# Shaping a minibinder against a CENP-V/GFA domain protein

The target was a CENP-V/GFA domain-containing protein from the fungal order Pleosporales, and its sequence here may cover just one domain.

Target sequence: MSNEEFPHLPTFDPSDSQTYSAICHCGTVQYTVTLSPPLAKQKVVECNCSICSRNGYLLVYPLREQVDIKSGEEALKSYSFGIKRNRHLFCGRCGSSVFFDPRMPEFGESPDIFPVNVRMFKDVNLKELQIVHWDGLNKSRFVDSEHLQ

The 82-residue starting minibinder: MEKFEFEMIVKLKKGRKAKVKVTQESPYMIQAEVKVYSKDGKLLLEFIQPVIMLPENIIEEKAKKFVKRFVEEVVENFLDNQ

Backbone model:
Amino acid sequence: MSNEEFPHLPTFDPSDSQTYSAICHCGTVQYTVTLSPPLAKQKVVECNCSICSRNGYLLVYPLREQVDIKSGEEALKSYSFGIKRNRHLFCGRCGSSVFFDPRMPEFGESPDIFPVNVRMFKDVNLKELQIVHWDGLNKSRFVDSEHLQ
Amino acid sequence: MEKFEFEMIVKLKKGRKAKVKVTQESPYMIQAEVKVYSKDGKLLLEFIQPVIMLPENIIEEKAKKFVKRFVEEVVENFLDNQ
């Protein structure tokens, strides 16, 4: 897909929302994500940058308050690289890539987005997602790990 | 909506400075192209950092405040820990 741009972040409308159950592969990390509009009406971001391509991210960008971790938060591990702002959260037992935390409040920023990997959603047909292919490799030339120069 | 761009200089510790070109990529994303120079003018670091912001915060004053903090707290710490 040429000429794709980063999708507009949606405005939360409780009358047009849906809550999804999500789980890592081993079941240790269980959570819900409330999306407005529902997933079928949103564009999901697939970025080609080094970390997103390796983690297999299919991302939507809810606010942190729209994500409710029901169990297993203590099993999450984090990875950071480059200038070490973003945290890439994965299940420490099965390795599933679950969340991407840009740590907005820690840097005095808003909104407090808490990107989630849609691959963890239960009962979602990934083939029906509206995918935007974001060219992060060329448009987001961040400091990579020293081994990926 | 009109997209903006501007340039700014951030003075850093040890006589370093950062030259930053900020451009609006979308209604809620800016790109910060950062170049950091030593006191003697040697290029130490160069990258492009996308930043997601609320549309009402994508104005020059607020973007400058974010970029200044980002460069001072994150980028300079990265350089000092190499």
């Amino acid at each position: 897909m040429s000429n794709e741009e980063f999708p507009h972040l949606p405005t939360f409308d409780p009358s047009d929302s849906q809550t999804y159950s999500a789980i890592c592969h081993c079941g240790t990390v269980q959570y819900t994500v409330t999306l407005s509009p529902p997933l079928a009406k949103q564009k999901v971001v697939e970025c080609n940058c080094s970390i997103c391509s390796r983690n297999g991210y299919l991302l939507v960008y809810p606010l942190r308050e729209q994500v409710d971790i029901k169990s297993g938060e203590e099993a999450l591990k984090s990875y950071s690289f480059g200038i070490k702002r973003n945290r890439h959260l994965f299940c420490g037992r099965c390795g599933s890539s679950v969340f991407f935390d840009p740590r907005m409040p820690e840097f005095g920023e808003s909104p407090d987005i808490f990107p989630v990997n849609v691959r963890m959603f239960k009962d979602v047909n990934l083939k029906e997602l509206q995918i935007v292919h974001w060219d992060g490799l060329n448009k987001s030339r961040f400091v990579d790990s020293e081994h990926l120069q | 909506m009109e997209k903006f761009e501007f340039e700014m200089i951030v003075k850093l510790k040890k006589g370093r400075k950062a030259k930053v070109k900020v451009t609006q990529e979308s209604p809620y994303m800016i790109q910060a192209e950062v170049k950091v120079y030593s006191k003697d003018g040697k290029l130490l670091l160069e990258f492009i950092q996308p930043v997601i912001m609320l549309p009402e915060n994508i104005i020059e004053e607020k973007a400058k405040k974010f970029v200044k903090r980002f460069v001072e707290e994150v980028v300079e710490n990265f350089l000092d820990n190499q």

The target site included a strand from R141 to D144, nearby W134 and K139, and loops around F6, I83 and F107. All structures and outcomes below came from computational prediction, and none was confirmed by experiment. Each variant was made from, and compared with, the best design so far, called the current lead.

## The binder's sheet and helix

With Q to E at position 31 in the third strand and R to L at position 69 in the helix, the modelled interface deteriorated. Neither this variant nor the start had a reliable placement on the target, so contacts could not explain why.

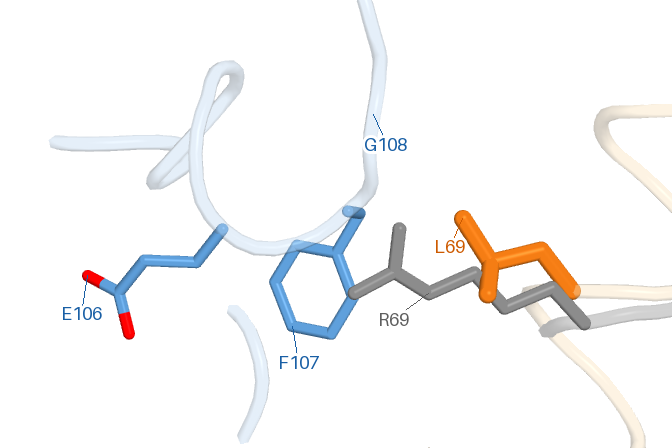
R to L at position 69 near target E106, F107 and G108, with the old side chain gray, the new one orange and target residues blue. Dashes in these pictures mark polar contacts in a single prediction; the text goes by what most predictions agree on, which may be fewer bonds.

Two helix mutations, R to A at position 69 and F to W at position 70, lowered computed binding. They removed a charge and enlarged a ring, and the placement stayed uncertain.

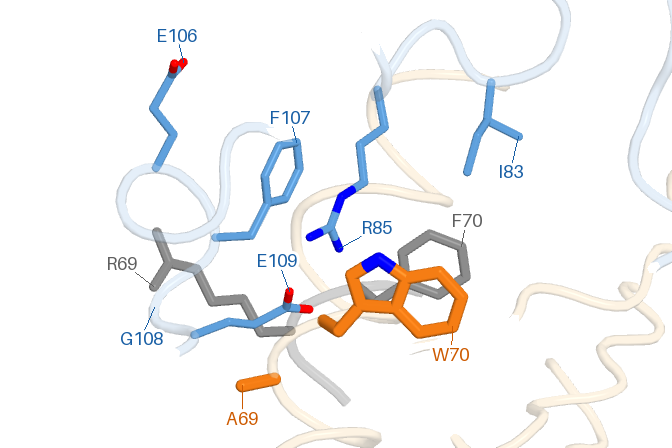
F to W at position 70 and R to A at position 69, near target I83, R85 and F107.

Y to F at loop position 28, with F to D at position 70, weakened the modelled interaction. Aspartate tends to suit a helix interior poorly, but there were no dependable contacts to interpret.

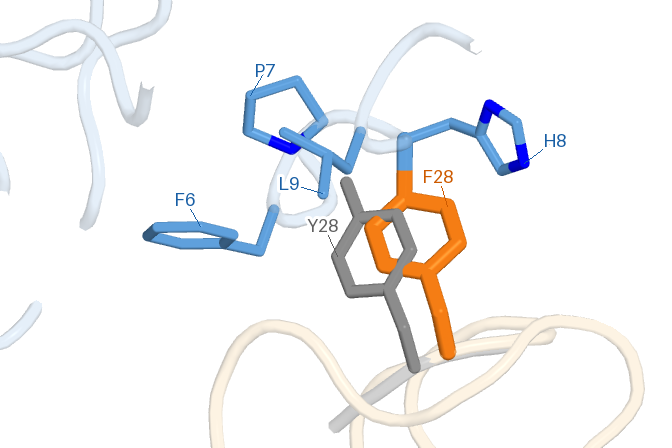
Y to F at position 28, beside target F6 through L9.

After I to S at position 48 in the fourth strand and R to S at position 69, computed binding went down. Both side chains became small and polar, and no clear binding mode emerged.

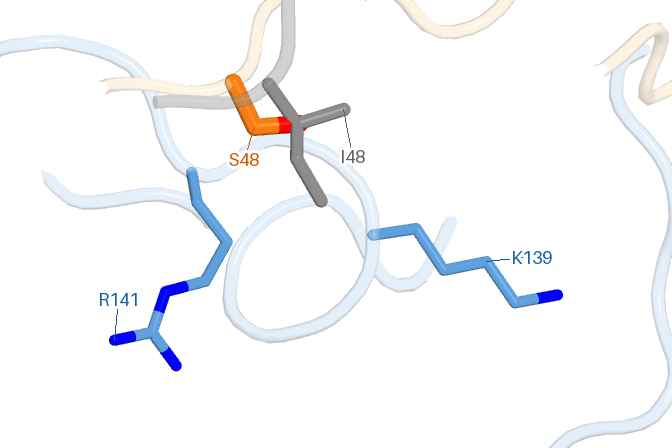
I to S at position 48, near target K139 and R141.

Combining S to G at position 26, M to L at position 29, L to N at position 54 and F to Q at position 78 left the modelled interface essentially unchanged. These strand, loop and helix mutations did not settle the placement, and the start remained the current lead.

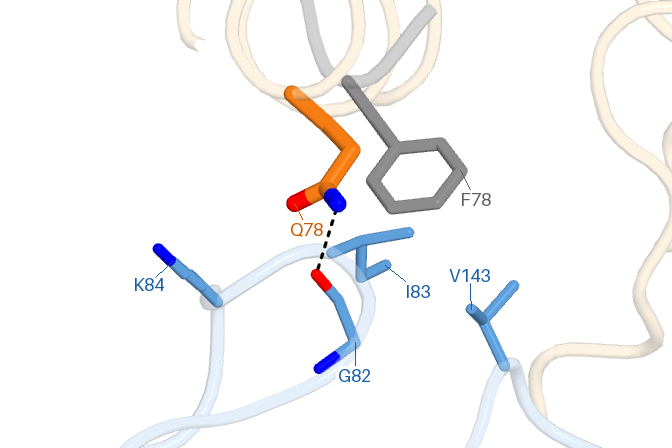
F to Q at position 78, near target I83, K84 and V143.

## Along the target's strand

F to W at position 47 in the binder's fourth strand and F to L at position 78 made the modelled interaction weaker. Both positions stayed hydrophobic, and the binding mode remained unresolved.

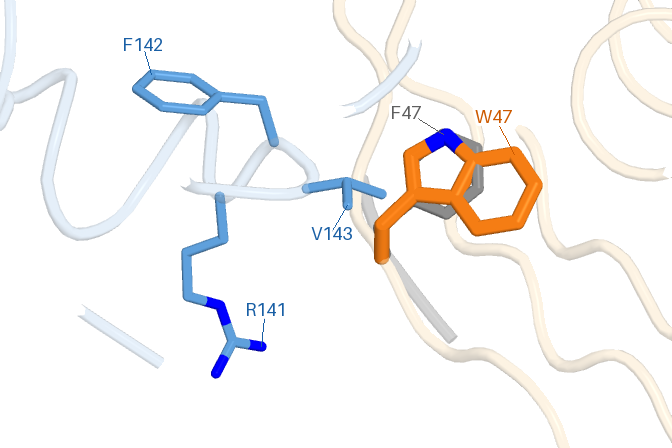
F to W at position 47, beside target R141, F142 and V143.

With L to F at position 45, I to K at position 48, L to K at position 54 and F to Y at position 78, the modelled interface improved greatly. This variant became the current lead and had a well-defined placement. Binder K48 paired its backbone with target R141, hydrogen-bonded to the backbone of target N138 and lay against target K139. Binder K54 paired backbones with target E109 and rested along that loop through P111.

Binder F45 met target F142 and D144, while binder Y78 met target I83 and F142. The rings plausibly covered a hydrophobic patch while the lysines suited its exposed rim, but no mutation could be credited alone.

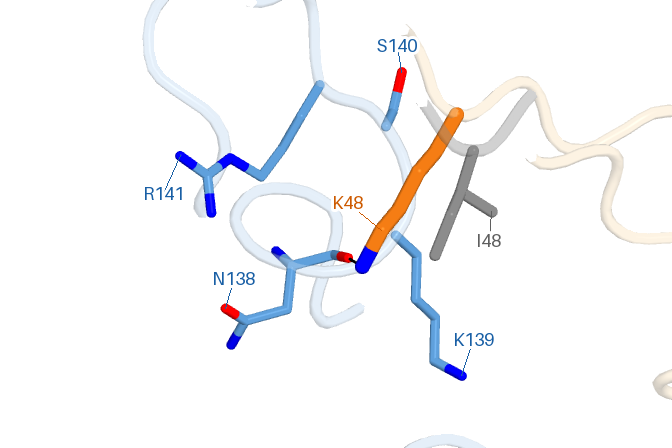
I to K at position 48, beside target N138 through R141.

## Around the binder's second and third strands

S to T at position 26 and Q to E at position 31 sent computed binding sharply down, and the placement became uncertain again. Binder S26 had made no lasting contact, whereas Q31 had hydrogen-bonded to the backbone of target K139. Glutamate cannot donate a hydrogen bond as glutamine does, which may have contributed.

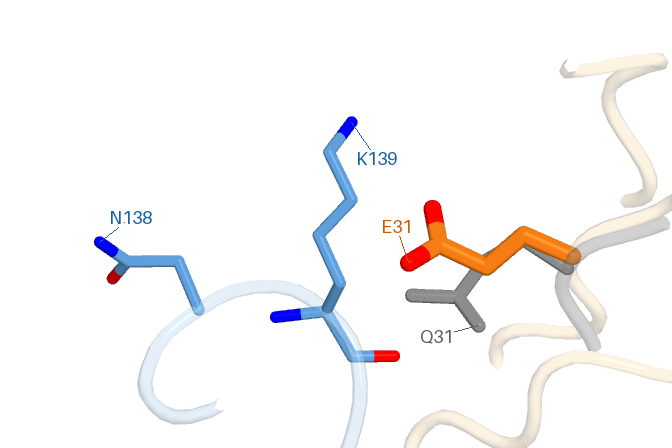
Q to E at position 31, near target N138 and K139.

P to D at loop position 27 and E to N at helix position 76 strengthened the modelled interaction, and both were carried forward. Neither position touched the target consistently before or after, so contacts did not explain the gain.

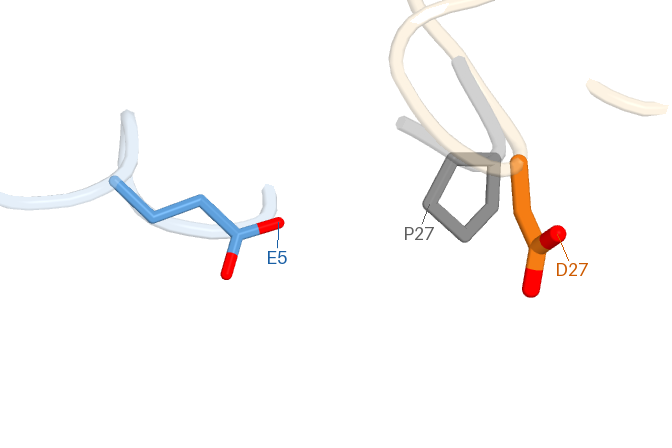
P to D at position 27, near target E5.

## The paired strands and their flanking loops

The variant with E to L at position 46, K to Q at position 48, P to D at position 50 and F to Y at position 66 had lower computed binding. Backbone pairing with target V143 and R141 survived, as did the contact of helix position 66 with target F107 and E109. Position 50 traded packing against target S140 for a hydrogen bond.

However, position 48 lost its bond to target N138, binder E25 lost its salt bridge with target K139, and binder F70 left target M104. Those losses may have outweighed the additions.

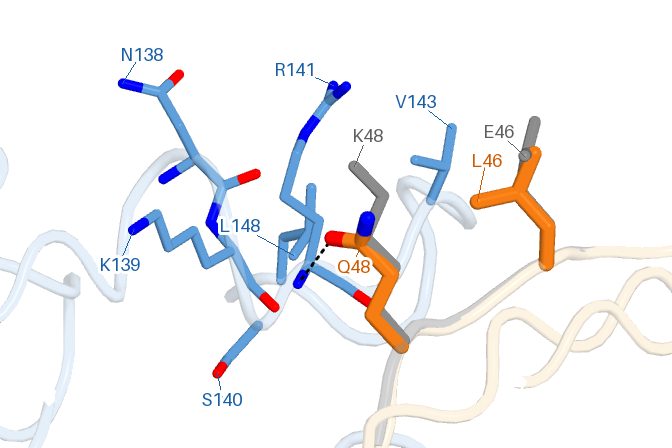
K to Q at position 48 and E to L at position 46, near target N138, K139, R141 and V143.

Following L to I at position 44, Q to M at position 49, K to T at position 54 and R to F at position 69, the modelled interface deteriorated severely. Strand position 44 stayed paired with target S145, and position 49 still only grazed the target. Position 54 lost its backbone pairing with target E109, and binder I52 released target S110 and P111. Binder F69 still touched target F107 but could not reproduce arginine's bond to the backbone of target E106. A looser hold on this loop was a likely cause.

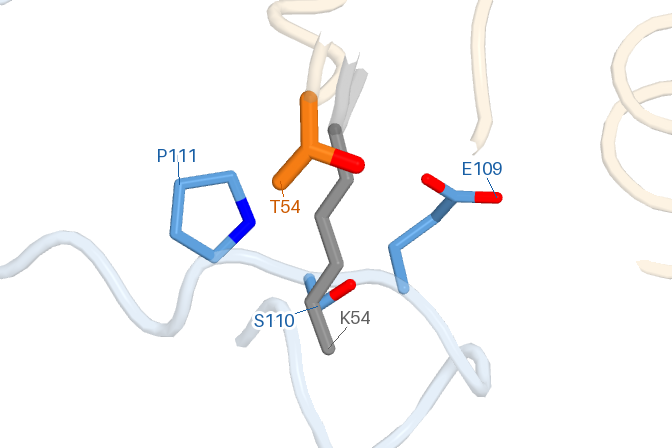
K to T at position 54, beside target E109, S110 and P111.

P to F at position 50 and F to V at position 70 made the modelled interaction much weaker. Binder F70 had nestled among target I83, M104 and F107, whereas the smaller valine only brushed target F107 and E109. Position 50 switched from target S140 to W134, and binder I52 lost target S110 and P111. Either an underfilled hydrophobic patch or extra bulk on the strand could have been responsible.

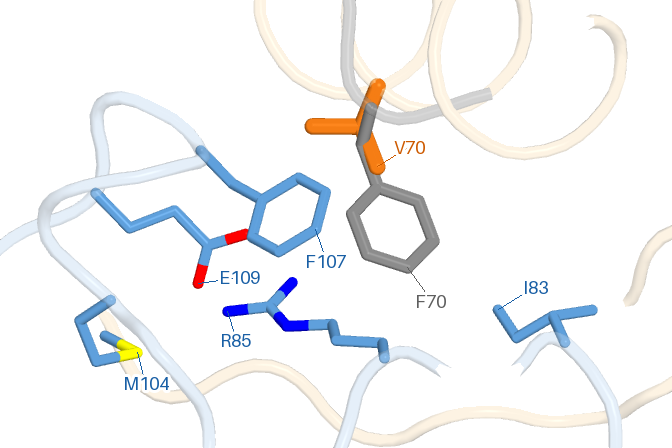
F to V at position 70, near target I83, M104, F107 and E109.

With M to L at position 29 and E to K at position 46, computed binding fell steeply. Binder L29 kept methionine's contacts with target F6 and W134, but position 46 lost its backbone pairing with target V143. Binder F45 shifted from target F142 and D144 to V143, and binder Y78 also left target F142, suggesting a disturbed strand alignment.

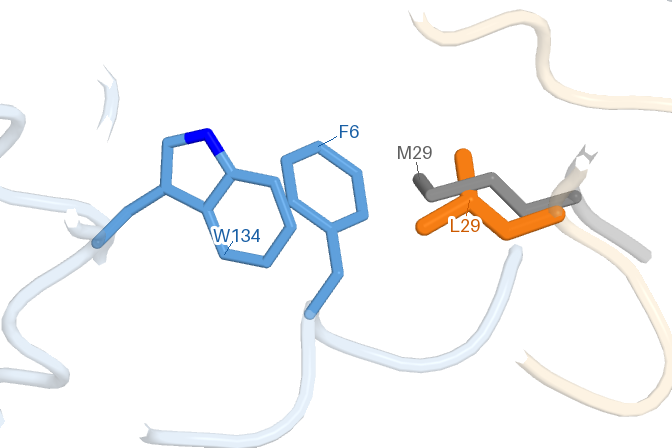
M to L at position 29, near target F6 and W134.

## The helix face and the interface rim

A to M at strand position 32 and E to I at helix position 73 improved the modelled interface, and both joined the current lead. Position 32 had no regular target contact in either form. Position 73 still lay against target F107, where isoleucine probably suited the ring better than a carboxylate, although its effect was not isolated. Binder K54 gained a bond to the backbone of target G108, while binder K48 and F70 lost their packing against target K139 and M104, respectively.

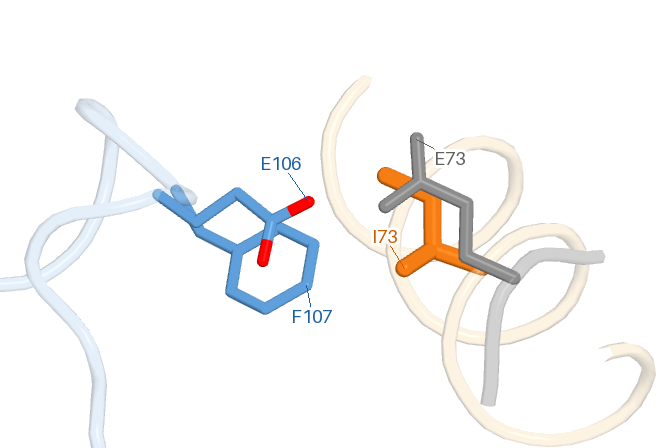
E to I at position 73, beside target E106 and F107.

Y to V at position 28 and Y to G at position 78 greatly weakened the modelled interaction. Binder Y28 had covered target F6, P7 and H8 and hydrogen-bonded to that loop's backbone, but valine kept only contact with target H8. Glycine gave up the packing of binder Y78 against target I83, K84 and F142. Either loss could have been costly.

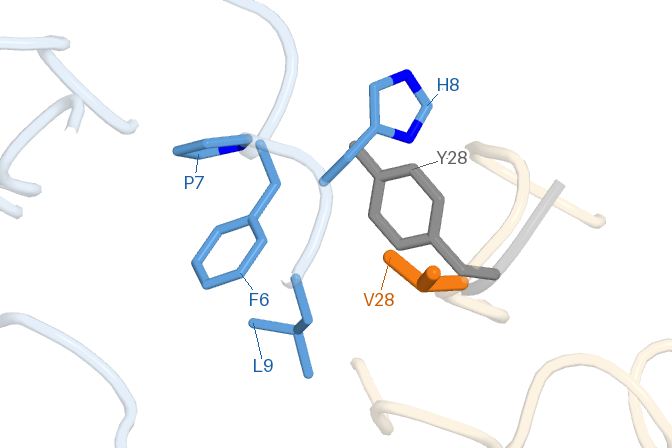
Y to V at position 28, beside target F6 through L9.

After E to R at position 46 and Y to E at position 78, computed binding went down. Binder R46 stayed paired with target V143, so positive charge alone did not explain the earlier loss of that pairing with lysine. Binder E78 formed salt bridges with target R85 and R103, but these and added packing elsewhere apparently did not make up for tyrosine's contacts with target I83, K84 and F142.

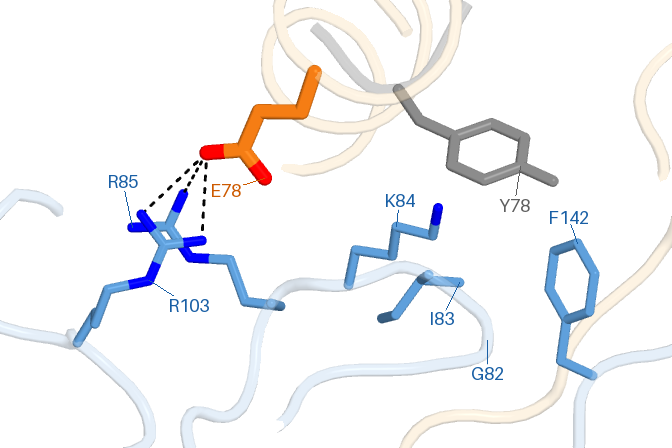
Y to E at position 78, near target I83, R85, R103 and F142.

## The whole interface

The best design overall carried D27, M32, F45, K48, K54, I73, N76 and Y78 as its mutations. Its modelled interface was confidently placed and far better than that of the start.

Final sequence: MEKFEFEMIVKLKKGRKAKVKVTQESDYMIQMEVKVYSKDGKLLFEFKQPVIMKPENIIEEKAKKFVKRFVEIVVNNYLDNQ

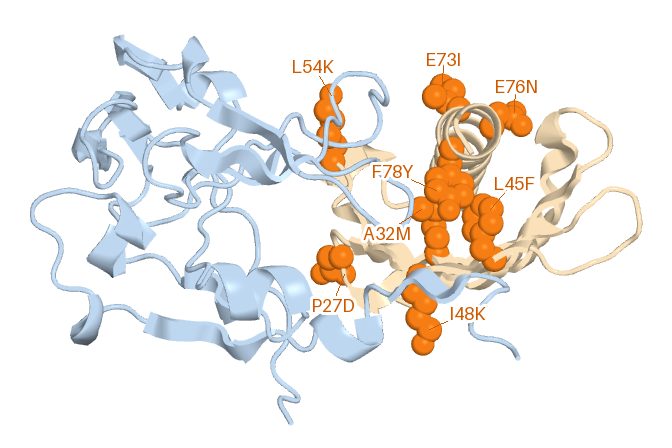
The final complex, with the target pale blue, the binder pale orange and side chains that differ from the start as orange spheres.

The predictions favored a binder strand whose positions 44, 46 and 48 paired backbones with target S145, V143 and R141. Beside it, they favored aromatic binder residues at 45, 47 and 78 over target I83 and F142, and hydrophobic helix residues at 66, 70, 73 and 74 around target F107.

At the rim, the favored design used binder Y28 and M29 to cover target F6, and acidic E25 and the amide of Q31 to engage target K139. Binder I52, K54 and R69 held the target loop from E106 to P111 through packing and hydrogen bonds to its backbone.

The predictions disfavored variants that removed the rings at binder positions 28, 70 or 78, put an acid at 31, or disrupted backbone pairing. Because mutations always came in groups, these preferences for individual positions remained inferences.